Student: What stands out at this site on prephenate dehydrogenase from Endozoicomonas?

Tutor: A glutamate on a helical face, which the starting nanobody reaches with both CDR1 and CDR3. All structures and binding effects here are computed, not measured.

Student: Here is the target: MTTKTKAQALQEKLNESLKEIYTLALRADEQIEQYKNDDQGKFSAIFQKDSGFNVHADHFLPYLIEVSEDVQALDDVNEDELTAKLQPILNKIQLMSQVLQQFHAIA

And the starting binder, numbered sequentially rather than by an antibody scheme: EVQLVESGGGLVQPGGSLRLSCVGSGRTSSITSTGWYRQAPGQEPEFLARIKWAGNTNYADSVKGRFTISRDLAKSTVYLQMDYLKPEDTAVYYCNARILLRTPSAWGQGTQVTVSS

A model of the two together, with the target as the first chain:
Amino acid sequence: MTTKTKAQALQEKLNESLKEIYTLALRADEQIEQYKNDDQGKFSAIFQKDSGFNVHADHFLPYLIEVSEDVQALDDVNEDELTAKLQPILNKIQLMSQVLQQFHAIA
Amino acid sequence: EVQLVESGGGLVQPGGSLRLSCVGSGRTSSITSTGWYRQAPGQEPEFLARIKWAGNTNYADSVKGRFTISRDLAKSTVYLQMDYLKPEDTAVYYCNARILLRTPSAWGQGTQVTVSS
């Protein structure tokens, strides 16, 4: 297989963007675990249920996993639907990036 | 790297059952979902079922009620139980693993299922 589809090219670009978010998410989740081990409070879900995410968790990694699955699922999408399926993924990436930057700026 | 090996295919009479296994090896902790597809000669691949990291499952309408996907995390194994098999189910069956932040997904080599009297 020497020729990439349009979906494969998009997936590669999206995965490169997500690698930075992944590193920030792991570091944030380590900090959240430290706070929980020190009994310094309980966290509600990171994102509200109207955020577009289906998962609801008090750590960042489950949200990253959802986005990774969304990106991989582009393989199953007709080329004429790619733009419509791409937009929710971009919204999730933007939201995660914003919240992770805020999380780490407080530290 | 993730490698997948399917097994459990074979010849079965209509109405019979088979259980397919997909054994993963390598960096299996990076798998975010595992699914089953099939392809008959001259046809496009068909999605059948997928089980995600949290354990939730999806099925194609064509196999709902007859096929069941499950997993054993300790064995890094995903199963496809196929009941009430029909001649139309004859195909090569492939398992597919989606891997965190990576493309392409991983595919097994396939296992032949033949439903014939």

Tutor: That glutamate is the target's Glu69. Every mutation is in the binder, and each variant is compared with the parent sequence, the best design so far.

Student: Does Thr32Lys enhance binding?

Tutor: No, predicted binding falls sharply. Thr32, in CDR1, rests against the target's Ile65 and hydrogen-bonds to Glu69. Lysine gives no reliable pose, perhaps because a long, charged side chain fits poorly beside Ile65.

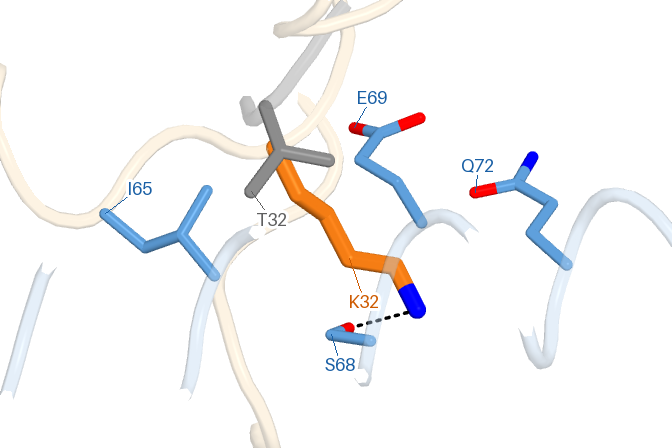
Thr32Lys near Ile65 and Glu69, with the old side chain gray, the new one orange and target residues blue. Only one of the repeated predictions is pictured each time, with dashes for its possible hydrogen bonds; some don't hold up in repeat predictions, and the text doesn't count them.

Student: How would Arg98Lys fare?

Tutor: Likely far worse. Arg98, in CDR3, forms salt bridges with the target's Glu69 and Asp76. Lysine keeps the charge but cannot be placed confidently, suggesting that spanning both acids takes arginine's broad guanidinium group.

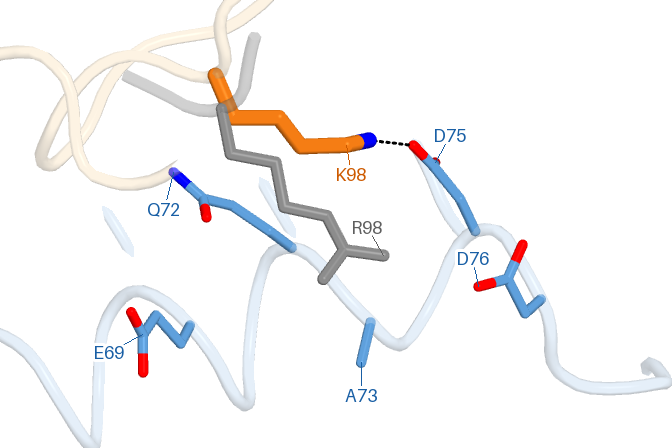
Arg98Lys near the target's Glu69 and Asp76.

Student: What is the expected effect of Thr32Asp?

Tutor: Much weaker binding, with no dependable pose. A carboxylate replacing threonine would probably repel the target's Glu69.

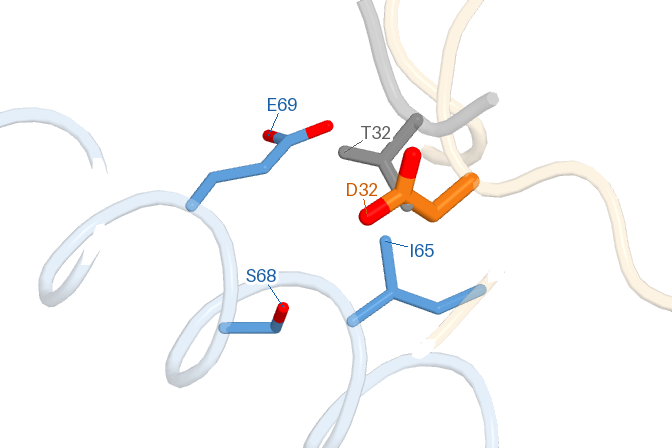
Thr32Asp near the target's Ile65, Ser68 and Glu69.

Student: Is Ser33Gly a stronger or weaker candidate?

Tutor: Far weaker, the predictions suggest. Ser33, in CDR1, hydrogen-bonds to the target's Glu69 through both side chain and backbone. Glycine removes the hydroxyl and may loosen the loop; the pose becomes uncertain.

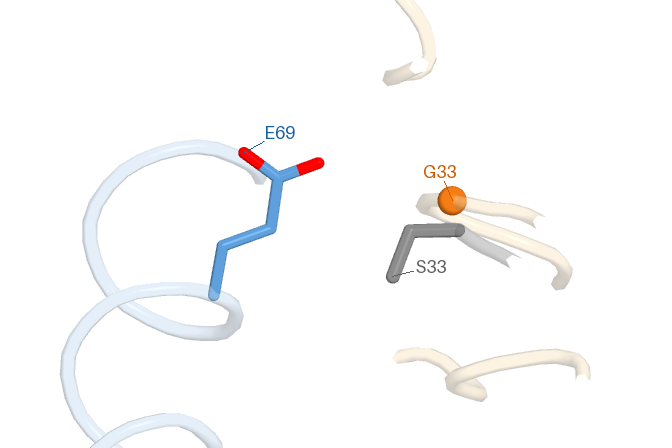
Ser33Gly beside the target's Glu69.

Student: Does Thr32Ser with Leu101His improve binding?

Tutor: No, the modelled loss is large, and no clear pose emerges. Leu101, in CDR3, lies against the target's Leu18 and Tyr22, which may disfavor polar histidine. Serine also removes a methyl near Ile65, so either could be responsible.

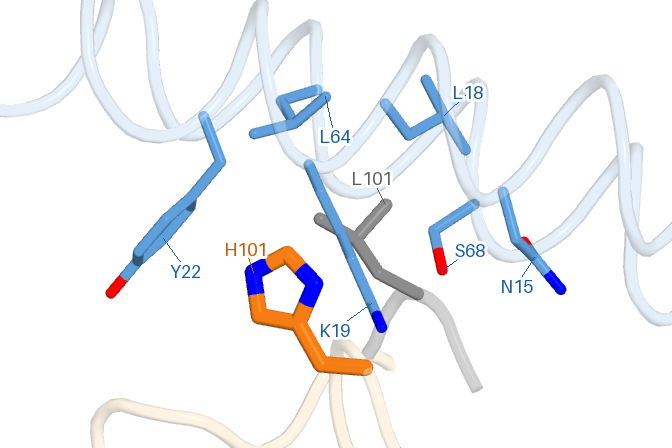
Leu101His near the target's Leu18 and Tyr22.

Student: How would the binder fare with Ile99Tyr?

Tutor: Likely better, and this becomes the parent sequence. Either residue at this CDR3 position makes a backbone hydrogen bond to the target's Gln72, so its own contacts don't explain the gain. Elsewhere, the binder's framework Tyr37 gains a hydrogen bond to Asp76 and Leu101 settles against Ser68, while Ser33 loses its backbone bond to Glu69. The benefit may be indirect.

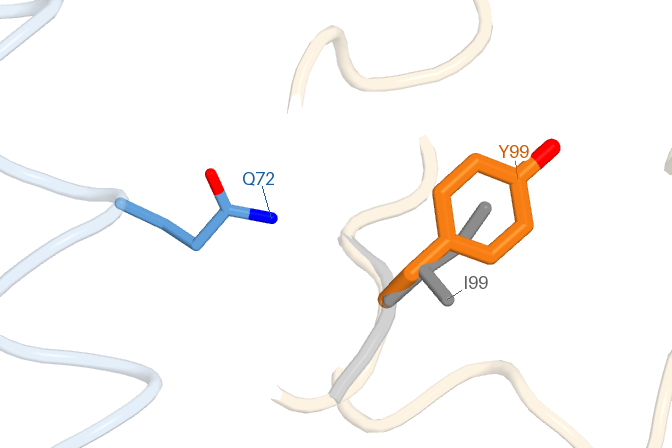
Ile99Tyr beside the target's Gln72.

Student: What should I expect from Ser33Arg?

Tutor: A steep predicted drop, without a trustworthy pose. Arginine complements the target's Glu69 in charge, but is probably too bulky to replace serine's short hydrogen bond.

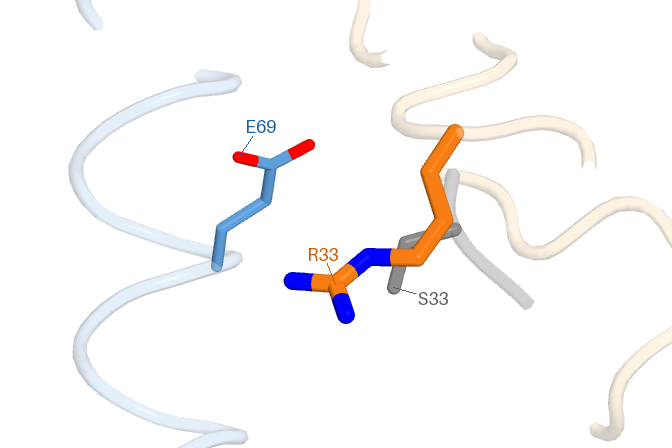
Ser33Arg beside the target's Glu69.

Student: Is Ser33Leu with Leu100Asn stronger or weaker?

Tutor: Much weaker, as modelled, with placement unresolved. Leucine cannot replace serine's bond to the target's Glu69, and asparagine puts a polar group where CDR3's Leu100 meets Tyr22 and Ile65. Both may hurt.

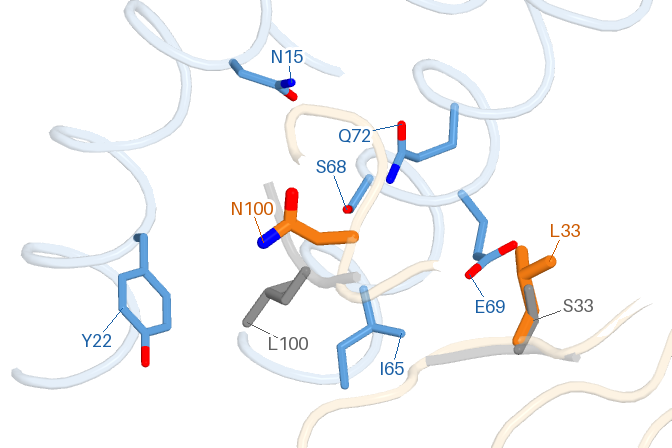
Leu100Asn and Ser33Leu, laid onto the parent's pose, near the target's Tyr22, Ile65 and Glu69.

Student: Does Thr32Ser with Tyr99Val enhance binding?

Tutor: No, computed binding is far poorer. Ser32 still bonds to the target's Glu69 but loses Ile65, and Val99 keeps the backbone bond to Gln72. The binder's Ser33 regains its backbone bond to Glu69, but Leu101 stops pressing on Ser68 and Arg102 loses its backbone bond to Gln72. Smaller side chains may loosen the fit, though their effects can't be separated.

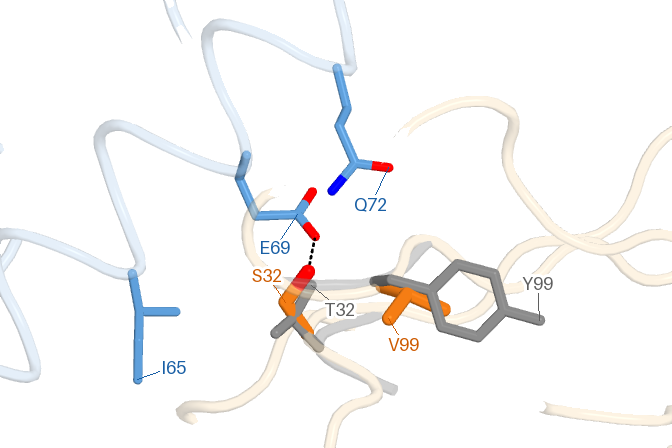
Thr32Ser and Tyr99Val near the target's Ile65, Glu69 and Gln72.

Student: How would Arg98Tyr with Leu100Asn compare?

Tutor: Likely much worse, and no convincing complex appears. Tyrosine cannot form arginine's salt bridges, while asparagine presumably suits the target's Tyr22 and Ile65 less than leucine does.

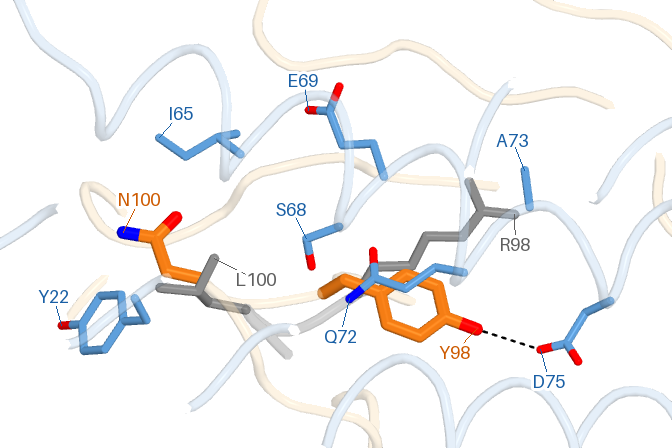
Arg98Tyr and Leu100Asn near the target's Tyr22, Ile65 and Glu69.

Student: What effect is expected from Ser33Ala?

Tutor: Greatly diminished binding, with an uncertain pose. Alanine is essentially serine without the hydroxyl, which points to that group's bond with the target's Glu69 as important.

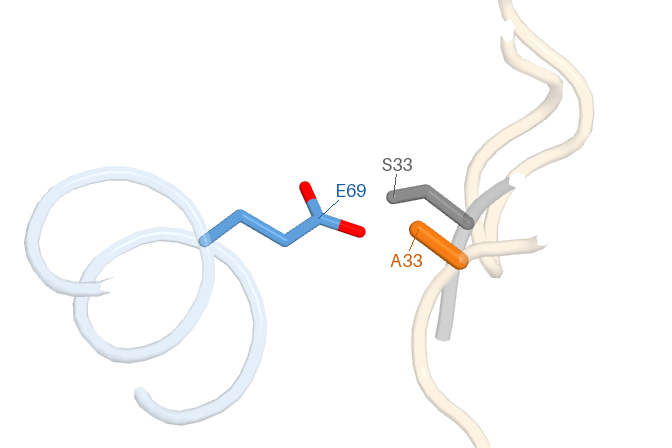
Ser33Ala beside the target's Glu69.

Student: Would Thr32Arg be stronger or weaker?

Tutor: Far weaker, by prediction. Threonine's contacts with the target's Ile65 and Glu69 give way to no settled pose. As with lysine, a long cation seems to fit badly despite the nearby acid.

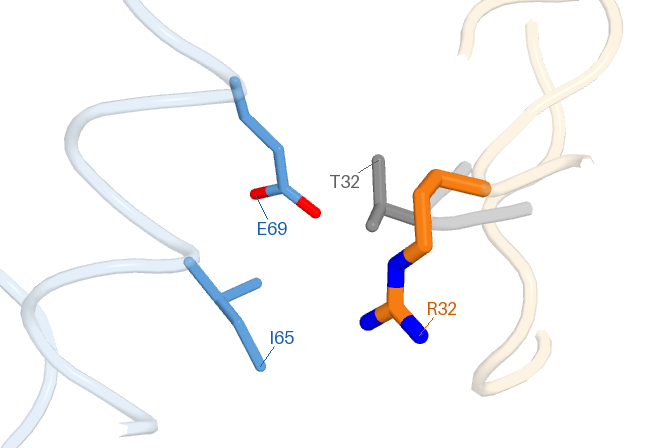
Thr32Arg near the target's Ile65 and Glu69.

Student: Does Ser33Glu with Leu101Thr help?

Tutor: No, binding is predicted to suffer badly, and the pose is unreliable. Glutamate may repel the target's Glu69, serine's former partner, while threonine offers Leu18 and Tyr22 less hydrophobic surface.

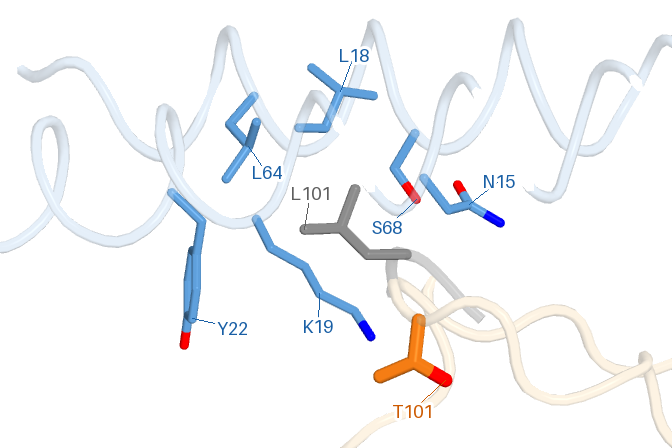
Leu101Thr, laid onto the parent's pose, near the target's Leu18, Tyr22 and Ser68.

Student: How would Ser33Gly with Arg98Tyr fare?

Tutor: Likely far worse, with no credible placement. The pair removes a hydroxyl and a charge that both engage the target's Glu69. Ser33Gly alone was already damaging, so tyrosine's share is unclear.

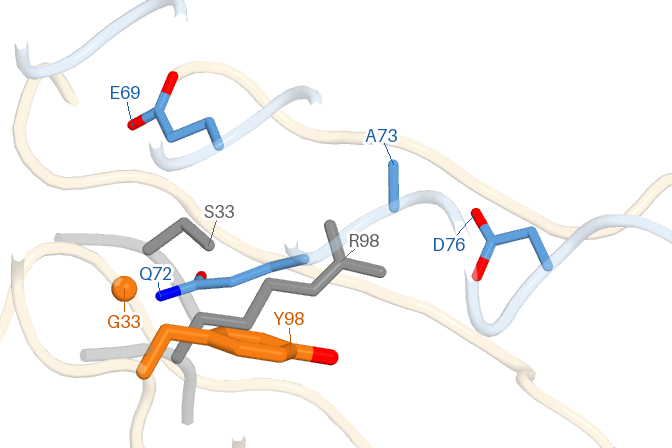
Arg98Tyr and Ser33Gly near the target's Glu69 and Asp76.

Student: What is expected of Arg50Tyr with Thr103Val?

Tutor: A large predicted loss, leaving the pose in doubt. Arg50, in CDR2, only grazes the target's Glu69, and Thr103, in CDR3, rests on Gln11. These modest contacts don't explain the result.

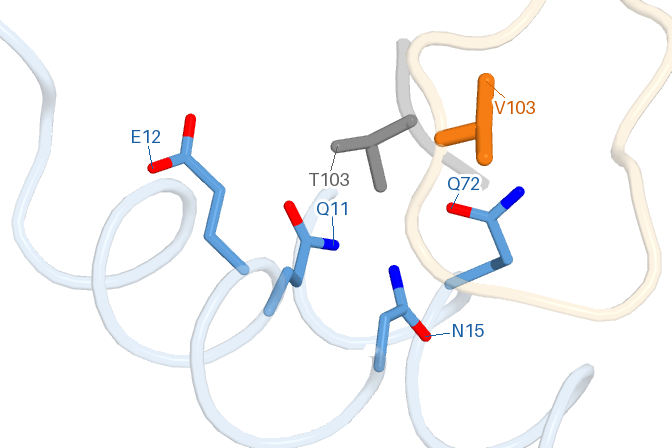
Thr103Val, laid onto the parent's pose, near the target's Gln11 and Glu12.

Student: Is Leu101Gly with Ser105Val stronger or weaker?

Tutor: Much weaker, the model suggests, with no firm pose. Glycine removes the side chain covering the target's Leu18 and Tyr22. That seems the likelier cause, since CDR3's Ser105 merely brushes Asp75, but neither mutation is isolated.

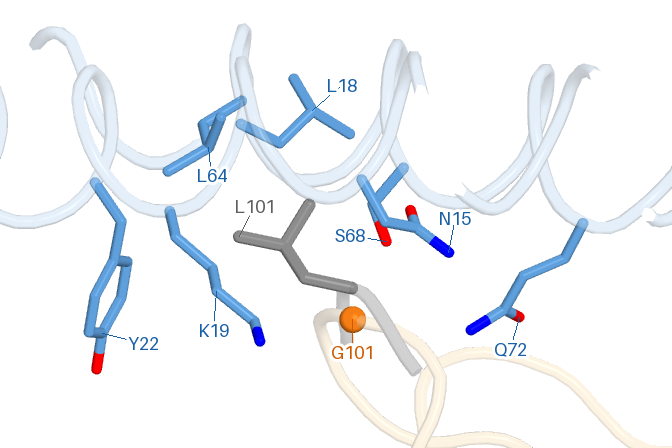
Leu101Gly near the target's Leu18, Tyr22 and Ser68.

Student: Does Thr32Ile with Thr103Ile enhance binding?

Tutor: Yes, predicted binding improves, and both join the parent sequence. Ile32 gives up threonine's hydrogen bond but nestles against the target's Ile65, Ser68 and Glu69. Ile103 extends the contact from Gln11 to Gln8 and Glu12, and the binder's Lys52 now touches Glu69. Broader packing plausibly helps, since even polar side chains have carbon stems to lean on, but neither mutation can be credited alone.

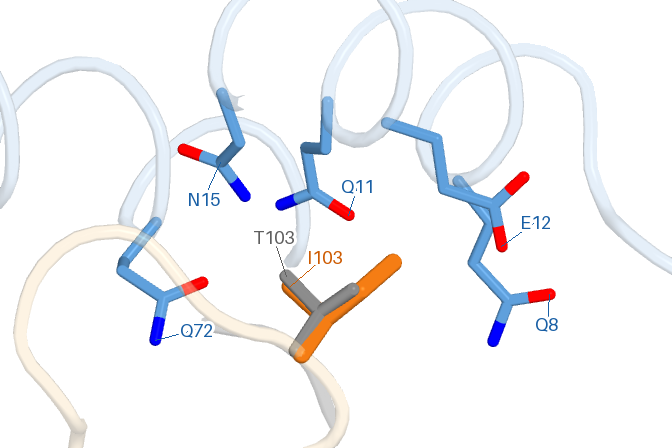
Thr103Ile near the target's Gln8, Gln11 and Glu12.

Student: How would Arg98Gly with Ile103Asn do?

Tutor: Likely far worse, with no dependable complex. Glycine eliminates the salt bridges to the target's Glu69 and Asp76, and asparagine probably covers Gln8, Gln11 and Glu12 less well.

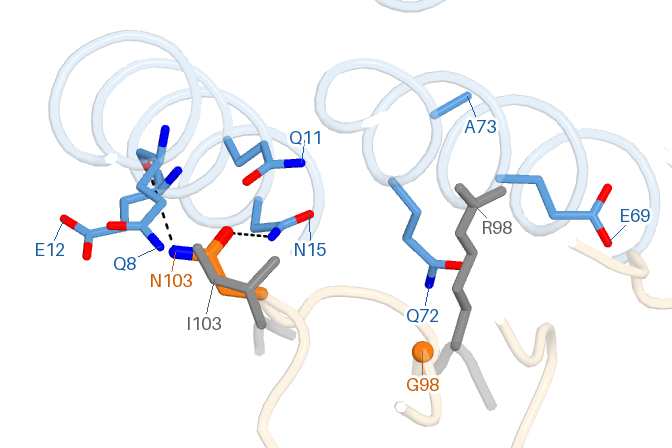
Ile103Asn and Arg98Gly near the target's Gln11, Glu69 and Ala73.

Student: What is the expected effect of Arg50Lys?

Tutor: Substantially weaker binding. Arginine skims the target's Glu69, whereas lysine skims Ala73. The binder's Trp53 gains a backbone bond to Glu69, but Ser33 loses its hydrogen bond and Arg98 its salt bridge to that residue, along with its contact with Ala73. Arg50 may therefore help organize its neighbors.

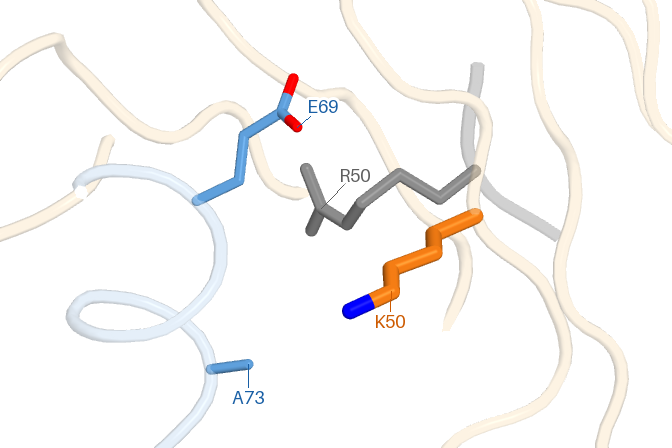
Arg50Lys near the target's Glu69 and Ala73.

Student: Which design is best overall?

Tutor: The one carrying Thr32Ile, Ile99Tyr and Thr103Ile. It has a confidently modelled interface and is predicted to bind far better than the start: EVQLVESGGGLVQPGGSLRLSCVGSGRTSSIISTGWYRQAPGQEPEFLARIKWAGNTNYADSVKGRFTISRDLAKSTVYLQMDYLKPEDTAVYYCNARYLLRIPSAWGQGTQVTVSS

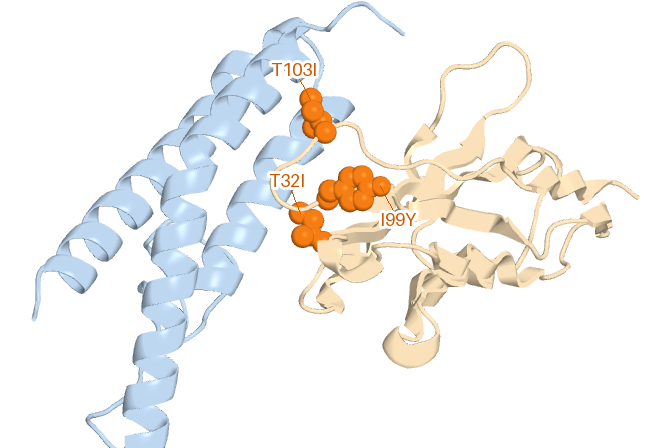
The final complex, with the target pale blue, the binder pale orange and the mutated side chains as orange spheres.

Student: So what does this target want from a binder?

Tutor: The predictions favor precise polar partners for its acids: the binder's Ser33 for Glu69, Arg98 spanning Glu69 and Asp76, and Tyr37 for Asp76, with Arg50 retained nearby. They favor tyrosine at 99 and CDR3 backbone bonds to the target's Ser68 and Gln72.

Around these, they favor hydrophobic packing: the binder's Leu100 and Leu101 against the target's Leu18, Tyr22 and Ile65, Trp53 against Ile65, and isoleucines at 32 and 103, supported only as a pair.

They disfavor charge at binder position 32, replacing Ser33, and swapping either arginine even for lysine. Smaller or polar replacements for the leucines also look unfavorable, though that evidence comes only from double mutations.